# A minibinder at the strand edge of a PPC domain

A phenylalanine lies midway along a strand of the target, a PPC domain-containing protein from a Marinimicrobia bacterium, offering both its backbone and its ring to an 86-residue minibinder. The structures here were modeled rather than measured, so every effect on binding is a prediction.

Target sequence: MNGQLSGIGAIKEIEVGAYDLAQKEYVTKKFDEIWELTSYQGNVLLKDGKPFIHAHITISNHSLDVKGGHLFEAQVGVVGEFILRKINTDGKREFDPAIGLACAAFN

Starting binder: QDIIADIVSKLLGYELIDTDSDDVWRFIKVKDKNTTLTIEIKDDGTIKVLRKTDNNTVRFTVIAENEDPEEVLEEVVLFLKEIFIR

Here is the predicted structure of the unmutated complex.
């Protein structure tokens, strides 16, 4: 199932990252406490025949600090509200050795 | 007897604890340990999933425009299995 996924809520035990193309590695950071999930933007494409979520998020705290990046991990802390719009497409995740990531590929 | 509810229960590996339906609506409630999933399917092209655990609630809405929700349901359930049961 392919689609567009969006959401808001409160999340905890969060890991986000930014990709370093030269090293072909993510630089990551973890946040254990609850943060406001102010944006969640993702898509769902097949990767090796299975649904795979690729998402970027922004989070904020009581001081209105804002963090964000590529989502690796998070748990809903209190409430999460998500919408998936199902999109019938032939797009899938395929590994691109020049980038070092499974990228979206369309026919 | 609700064959669709039995299929959903088996696909998820959760115990079926309640179900009801009519011509335009279906409700399936399944449970595993401290997690309850309530799946509501309407003929308006939406599938609503409510996941409750001890201390949190997730509301998840799937919009499948121009599709029969019951035909799409298996795809949605397999997706839920990948994200909620893993």
């Amino acid at each position: 199932m392919n689609g567009q996924l969006s959401g808001i809520g409160a999340i905890k035990e969060i890991e986000v990252g930014a990709y370093d193309l030269a090293q072909k590695e993510y630089v990551t950071k973890k946040f254990d406490e609850i943060w406001e999930l102010t944006s969640y933007q993702g898509n769902v494409l097949l990767k090796d025949g299975k649904p795979f979520i690729h998402a970027h998020i922004t989070i904020s705290n009581h001081s209105l600090d804002v963090k964000g990046g590529h989502l690796f991990e998070a748990q809903v802390g209190v409430v999460g509200e998500f919408i998936l719009r199902k999109i019938n497409t032939d797009g899938k995740r395929e590994f691109d050795p020049a980038i070092g990531l499974a990228c979206a590929a369309f026919n | 007897q609700d064959i669709i509810a039995d299929i959903v229960s088996k696909l998820l590996g959760y115990e079926l604890i309640d179900t009801d339906s009519d011509d335009v609506w279906r409700f399936i409630k399944v449970k595993d340990k401290n997690t309850t999933l309530t799946i509501e399917i309407k003929d308006d092209g939406t599938i609503k999933v409510l996941r409750k655990t001890d201390n949190n609630t997730v509301r998840f809405t799937v919009i499948a425009e121009n599709e029969d929700p019951e035909e799409v349901l298996e795809e949605v359930v397999l997706f839920l299995k990948e994200i909620f049961i893993r």

That phenylalanine was target F82. Binder strand 5 (T57 to I63) paired with the target backbone from V78 to K86, while binder helix 2 covered target M1, V44, P51 and I53. Each trial made substitutions in the parent, the best design so far.

## Strand 5 and the following loop

Trial 1 made V62F, E65R and E67P, and scored far below the parent. Binder F62 still touched target L84, and position 65 had no steady contact either way. Proline, however, lost E67's salt bridge to target K86 and hydrogen bond to target N88, a plausible cost.

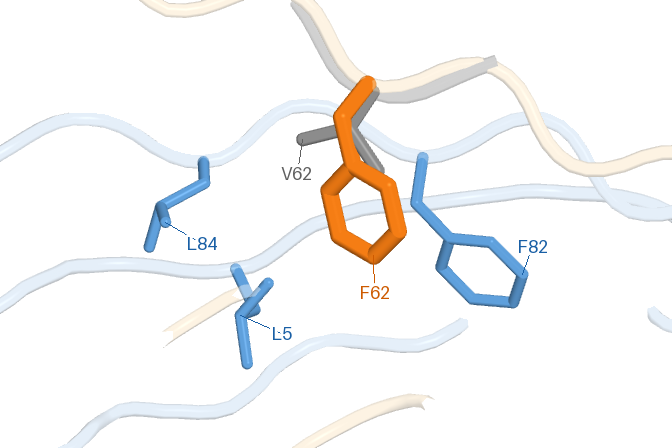
V62F near target L5, F82 and L84, with the old binder overlaid on the new pose; old side chains are gray, new ones orange and target residues blue. Dashes in these pictures mark polar contacts in a single prediction; the discussion ignores those that don't recur across predictions.

Trial 2, with E67W, E75D and I83V, was also far inferior by the score. The binder docked differently. Its residues 67 and 75 both lost their salt bridges to target K86, and the smaller V83 left target I53.

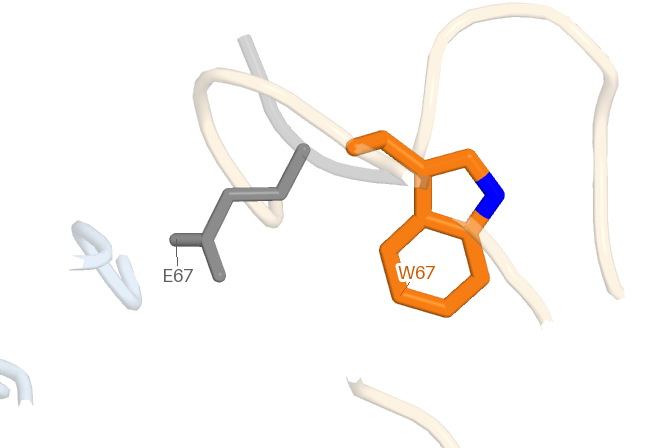
E67W, with the old binder overlaid on the new pose and no target residue near enough to draw.

In trial 3, N55Q, V62I and E67D scored about level with the parent, which was retained. Binder Q55 remained peripheral and I62 still met target L84. Aspartate kept the bonds to target K86 and N88, suggesting that a shorter acid could serve.

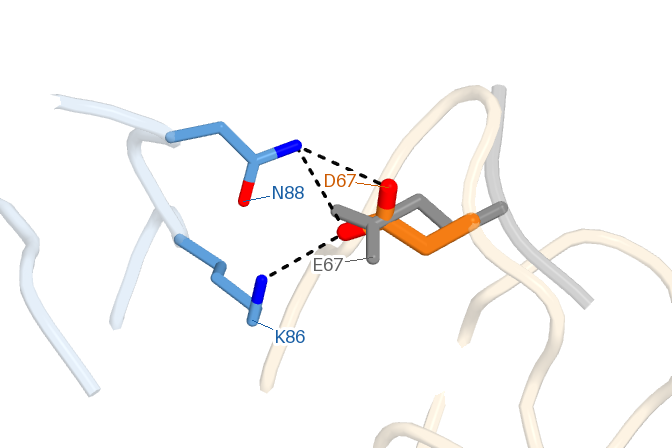
E67D beside target K86 and N88.

For R59A, V62S and E65R in trial 4, the predicted effect was negative. Binder A59 preserved the backbone pairing and S62 still reached target L84. Elsewhere, binder F60 lost target L5 and E67 lost its salt bridge, so the cost may have been indirect.

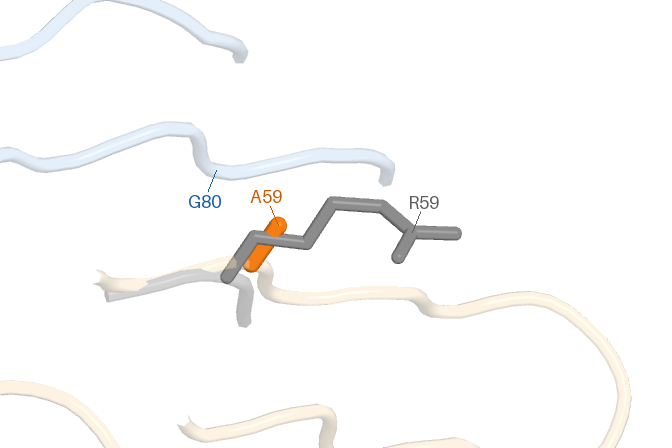
R59A beside target G80.

Trial 5 combined R59Q, T61Y and V72H and was expected to reduce affinity sharply. Strand pairing survived, and binder H72 gained a hydrogen bond to target K86. Yet helix residues E82 and I83 lost target P51 and I53, perhaps because the helix sat less snugly.

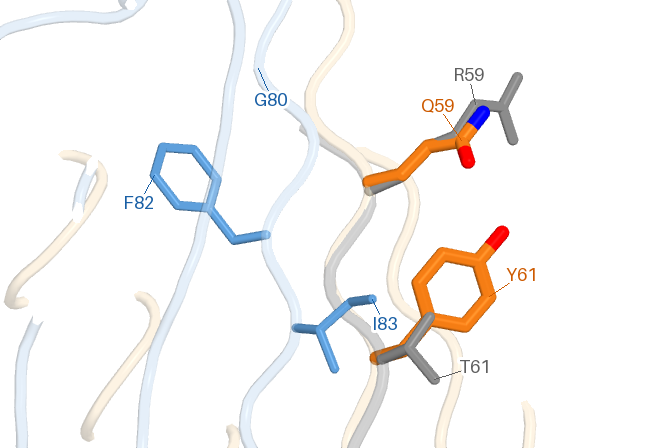
R59Q and T61Y near target G80, F82 and I83.

## Helix 2 and the strand beside it

Trial 6 introduced N55D, V62I and I83F, and scored above the parent. Binder F83 kept target I53 and added target F82, while binder F79 gained target L5 and lost P51. Positions 55 and 62 changed their contacts little. The larger ring probably filled the hydrophobic patch better, although it was not tested alone. All three substitutions were carried forward.

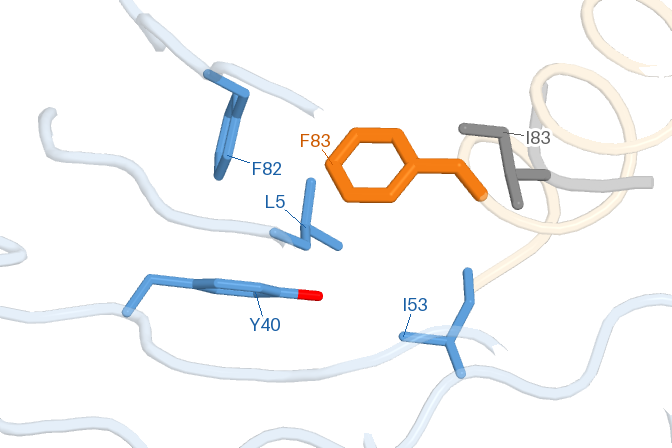
I83F among target L5, Y40, I53 and F82.

The predicted effect of N56L, A64K and E75F in trial 7 was strongly negative. Binder L56 lacked asparagine's hydrogen bond to the target V76 backbone, and K64 left target K86, possibly through charge repulsion. Binder F75 spread from target M1 to L5, V44 and L84, but the pose shifted and binder T57 unpaired from target V78.

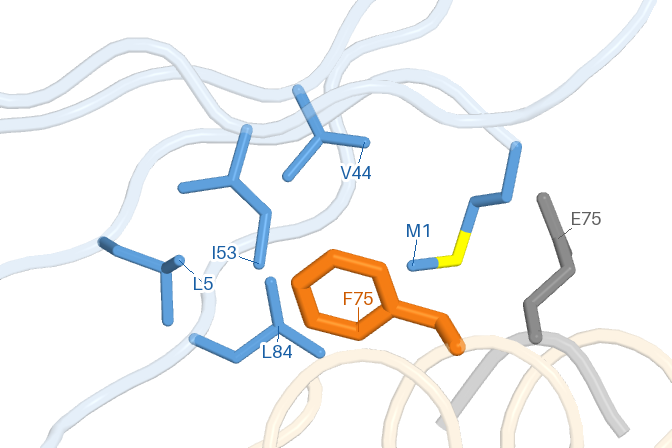
E75F near target M1, L5, V44, I53 and L84, with the old binder overlaid on the new pose.

With I63L, E75L and E82Y, trial 8 fell far below the parent in score. Binder L75 added hydrophobic contacts, while Y82 lost target P51. The strand slipped, with residue 63 pairing with target F82 and L84 instead of L84 and K86. Extra packing apparently could not offset the changed register.

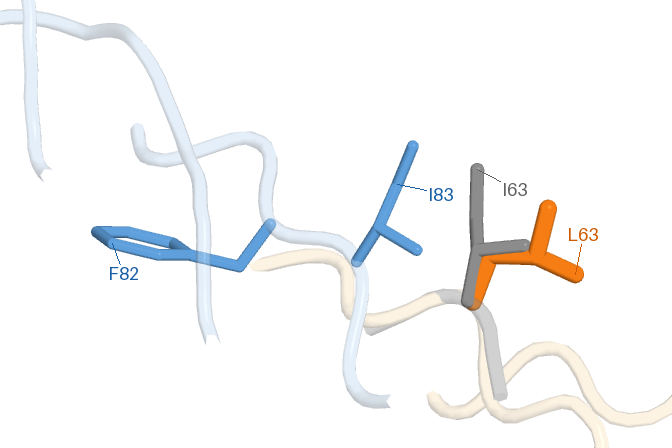
I63L near target F82 and I83, with the old binder overlaid on the new pose.

Trial 9 brought F60Y, E75M and E82G, with a large predicted loss of affinity. Binder Y60 traded target L5, F82, I83 and L84 for V76, and the strand slipped again. Binder M75 added target L84 and K86, but G82 had no side chain to cover target P51.

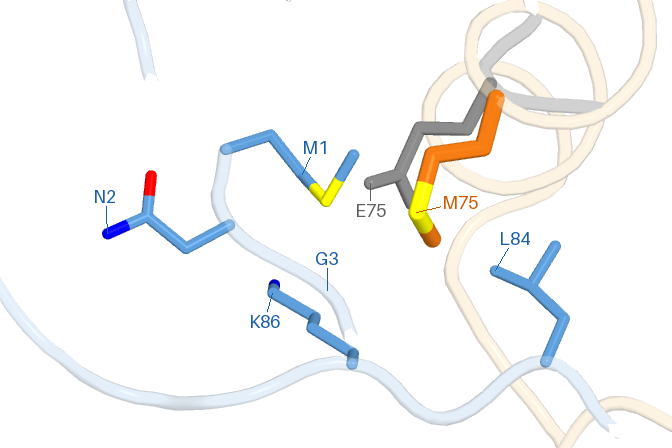
E75M near target M1, L84 and K86, with the old binder overlaid on the new pose.

F60Y, E67V and F83Y made trial 10 inferior by the score. In a shifted pose, binder Y60 retained only target F82, V67 lost the polar bonds, and Y83 moved toward target Y40, L71 and A74. The added hydroxyls may have been awkward to bury in the original patch.

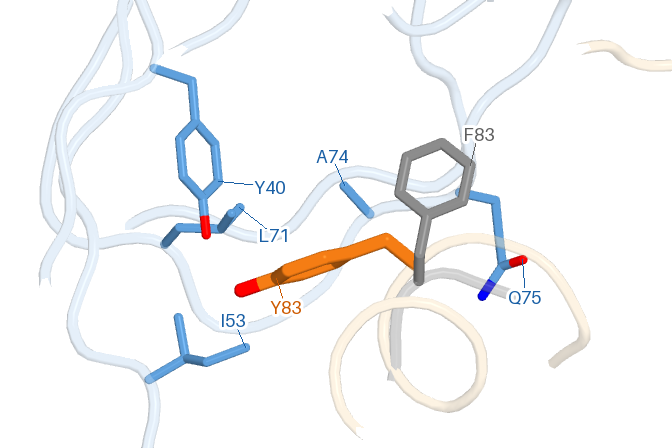
F83Y near target Y40, I53, L71 and A74, with the old binder overlaid on the new pose.

## Along the paired strands

Trial 11 tested N56D, F60L and I63R, and the predicted effect was negative. Binder D56 lost its hold on the target, L60 moved toward target V76 and G80, and R63 paired with target F82 and L84. The contacts did not reveal which substitution displaced the strand.

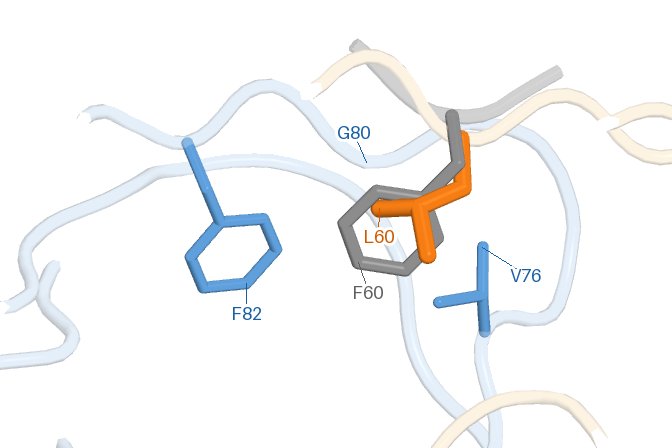
F60L near target V76, G80 and F82, with the old binder overlaid on the new pose.

Trial 12, carrying F60Y, I62V and E75R, scored far below the parent. Binder R75 added target L84, but V62 only grazed it and Y60 lost it. The pose shifted, as in every trial with tyrosine at 60, bringing binder R51 near the like-charged target K12.

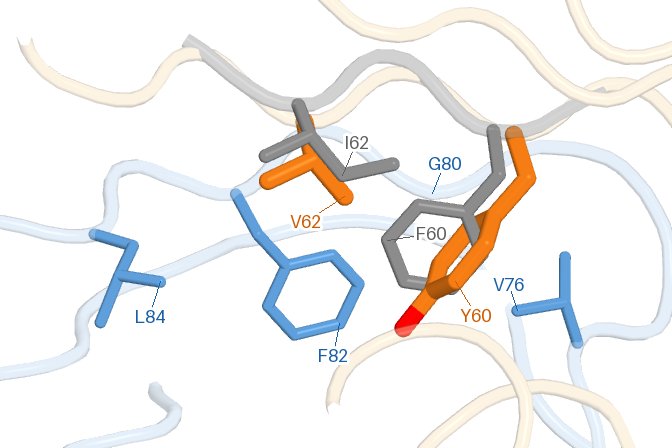
F60Y and I62V near target V76, G80, F82 and L84, with the old binder overlaid on the new pose.

In trial 13, I63F, E67Q and F83L were expected to reduce affinity greatly. Binder F63 stayed paired and gained packing on target I83 and R85. However, neutral Q67 lost the bonds to target K86 and N88, and L83 lost target F82 and scarcely reached I53. Either loss could have outweighed the gain.

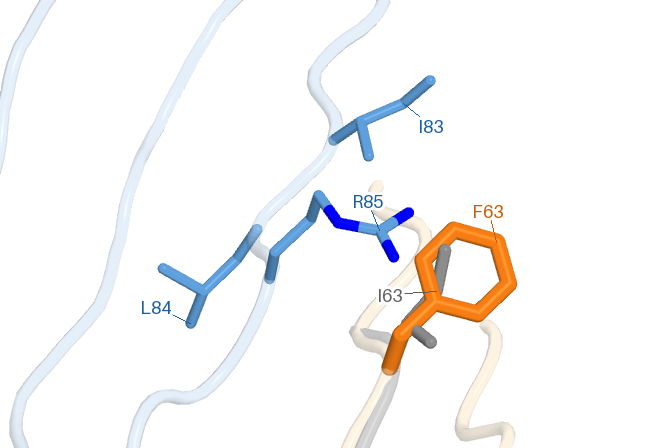
I63F beside target I83, L84 and R85.

D55N, F60L and I63E left the score essentially unchanged in trial 14, and the parent stayed. Binder N55 was peripheral, L60 kept target F82 and I83 while losing L5 and L84, and E63 formed a salt bridge with target R85. Leucine could therefore occupy position 60 without displacing the strand.

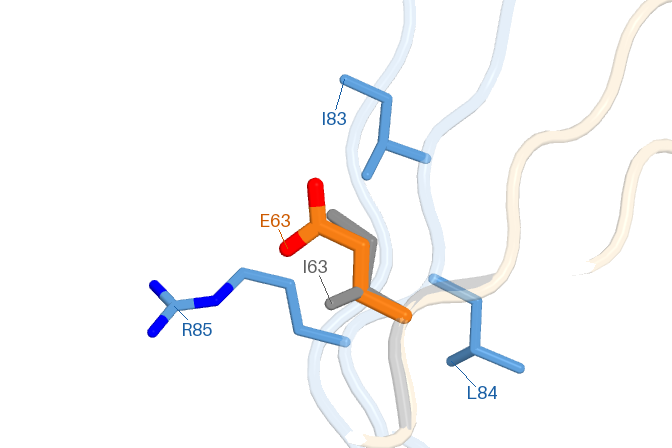
I63E beside target I83, L84 and R85.

Trial 15 made D55E, F60P and F79M, and was far inferior by the score. None of the new residues held a steady contact, whereas binder F79 had covered target M1, L5, V44, I53 and L84. Proline also suits strands poorly, which may explain why binder R59 unpaired from target F82.

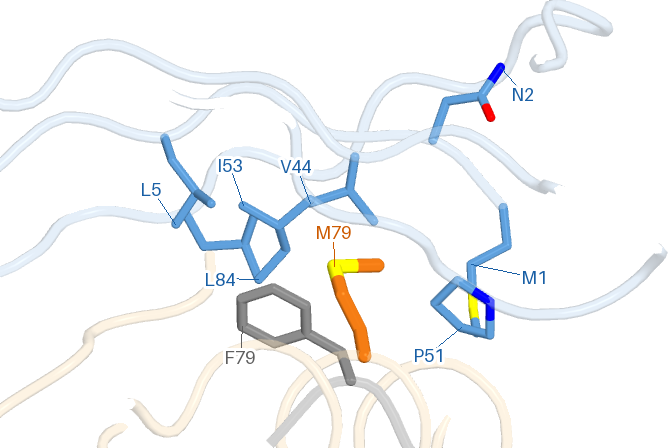
F79M near target M1, L5, V44, I53 and L84.

Trial 16 combined D22S, N56S and F60L and was expected to enhance affinity. Binder residue 22 remained off the interface, S56 kept only packing on target V76, and L60 rested on target F82 and I83. Helix residues V76 and L78 gained target M1 and P51. These contacts did not clearly explain the improvement. All three substitutions were kept.

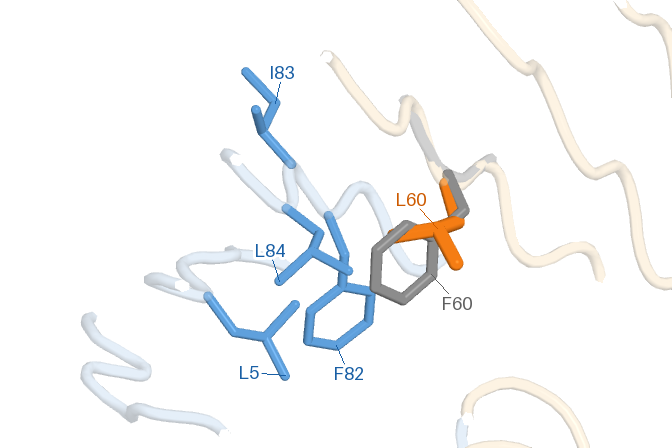
F60L among target L5, F82, I83 and L84.

## The whole interface

Trial 16 gave the best design, which scored far above the start and had a confidently predicted interface. It carried D22S, N55D, N56S, F60L, V62I and I83F.

Final binder: QDIIADIVSKLLGYELIDTDSSDVWRFIKVKDKNTTLTIEIKDDGTIKVLRKTDDSTVRLTIIAENEDPEEVLEEVVLFLKEFFIR

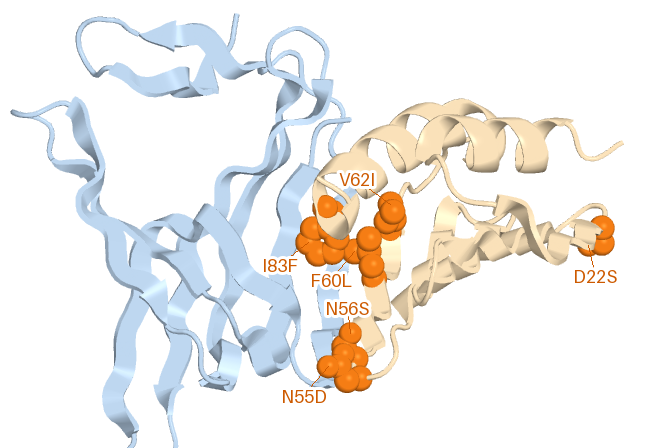
The final complex, with the target pale blue, the binder pale orange and side chains differing from the start as orange spheres.

The predictions favor a binder whose residues 57, 59, 61 and 63 pair in register with target V78 through K86. Beside that backbone ladder, they favor hydrophobic side chains: valine at binder 58, leucine or phenylalanine at 60, and isoleucine or valine at 62. On the helix, phenylalanines at binder 79 and 83 cover the patch formed by target L5, V44, I53, F82 and L84.

At the rim, the models favor an acid at binder 67 for target K86 and N88, and glutamate at 75 near target M1 and K86. The final model also paired binder D55 with target K12 and binder R86 with target E73.

Since substitutions always came in groups, the warnings are inferences. The predictions argue against removing the acid at 67, replacing E75, putting tyrosine or proline at 60, swapping out either helix phenylalanine, or adding contacts at the expense of the strand's register.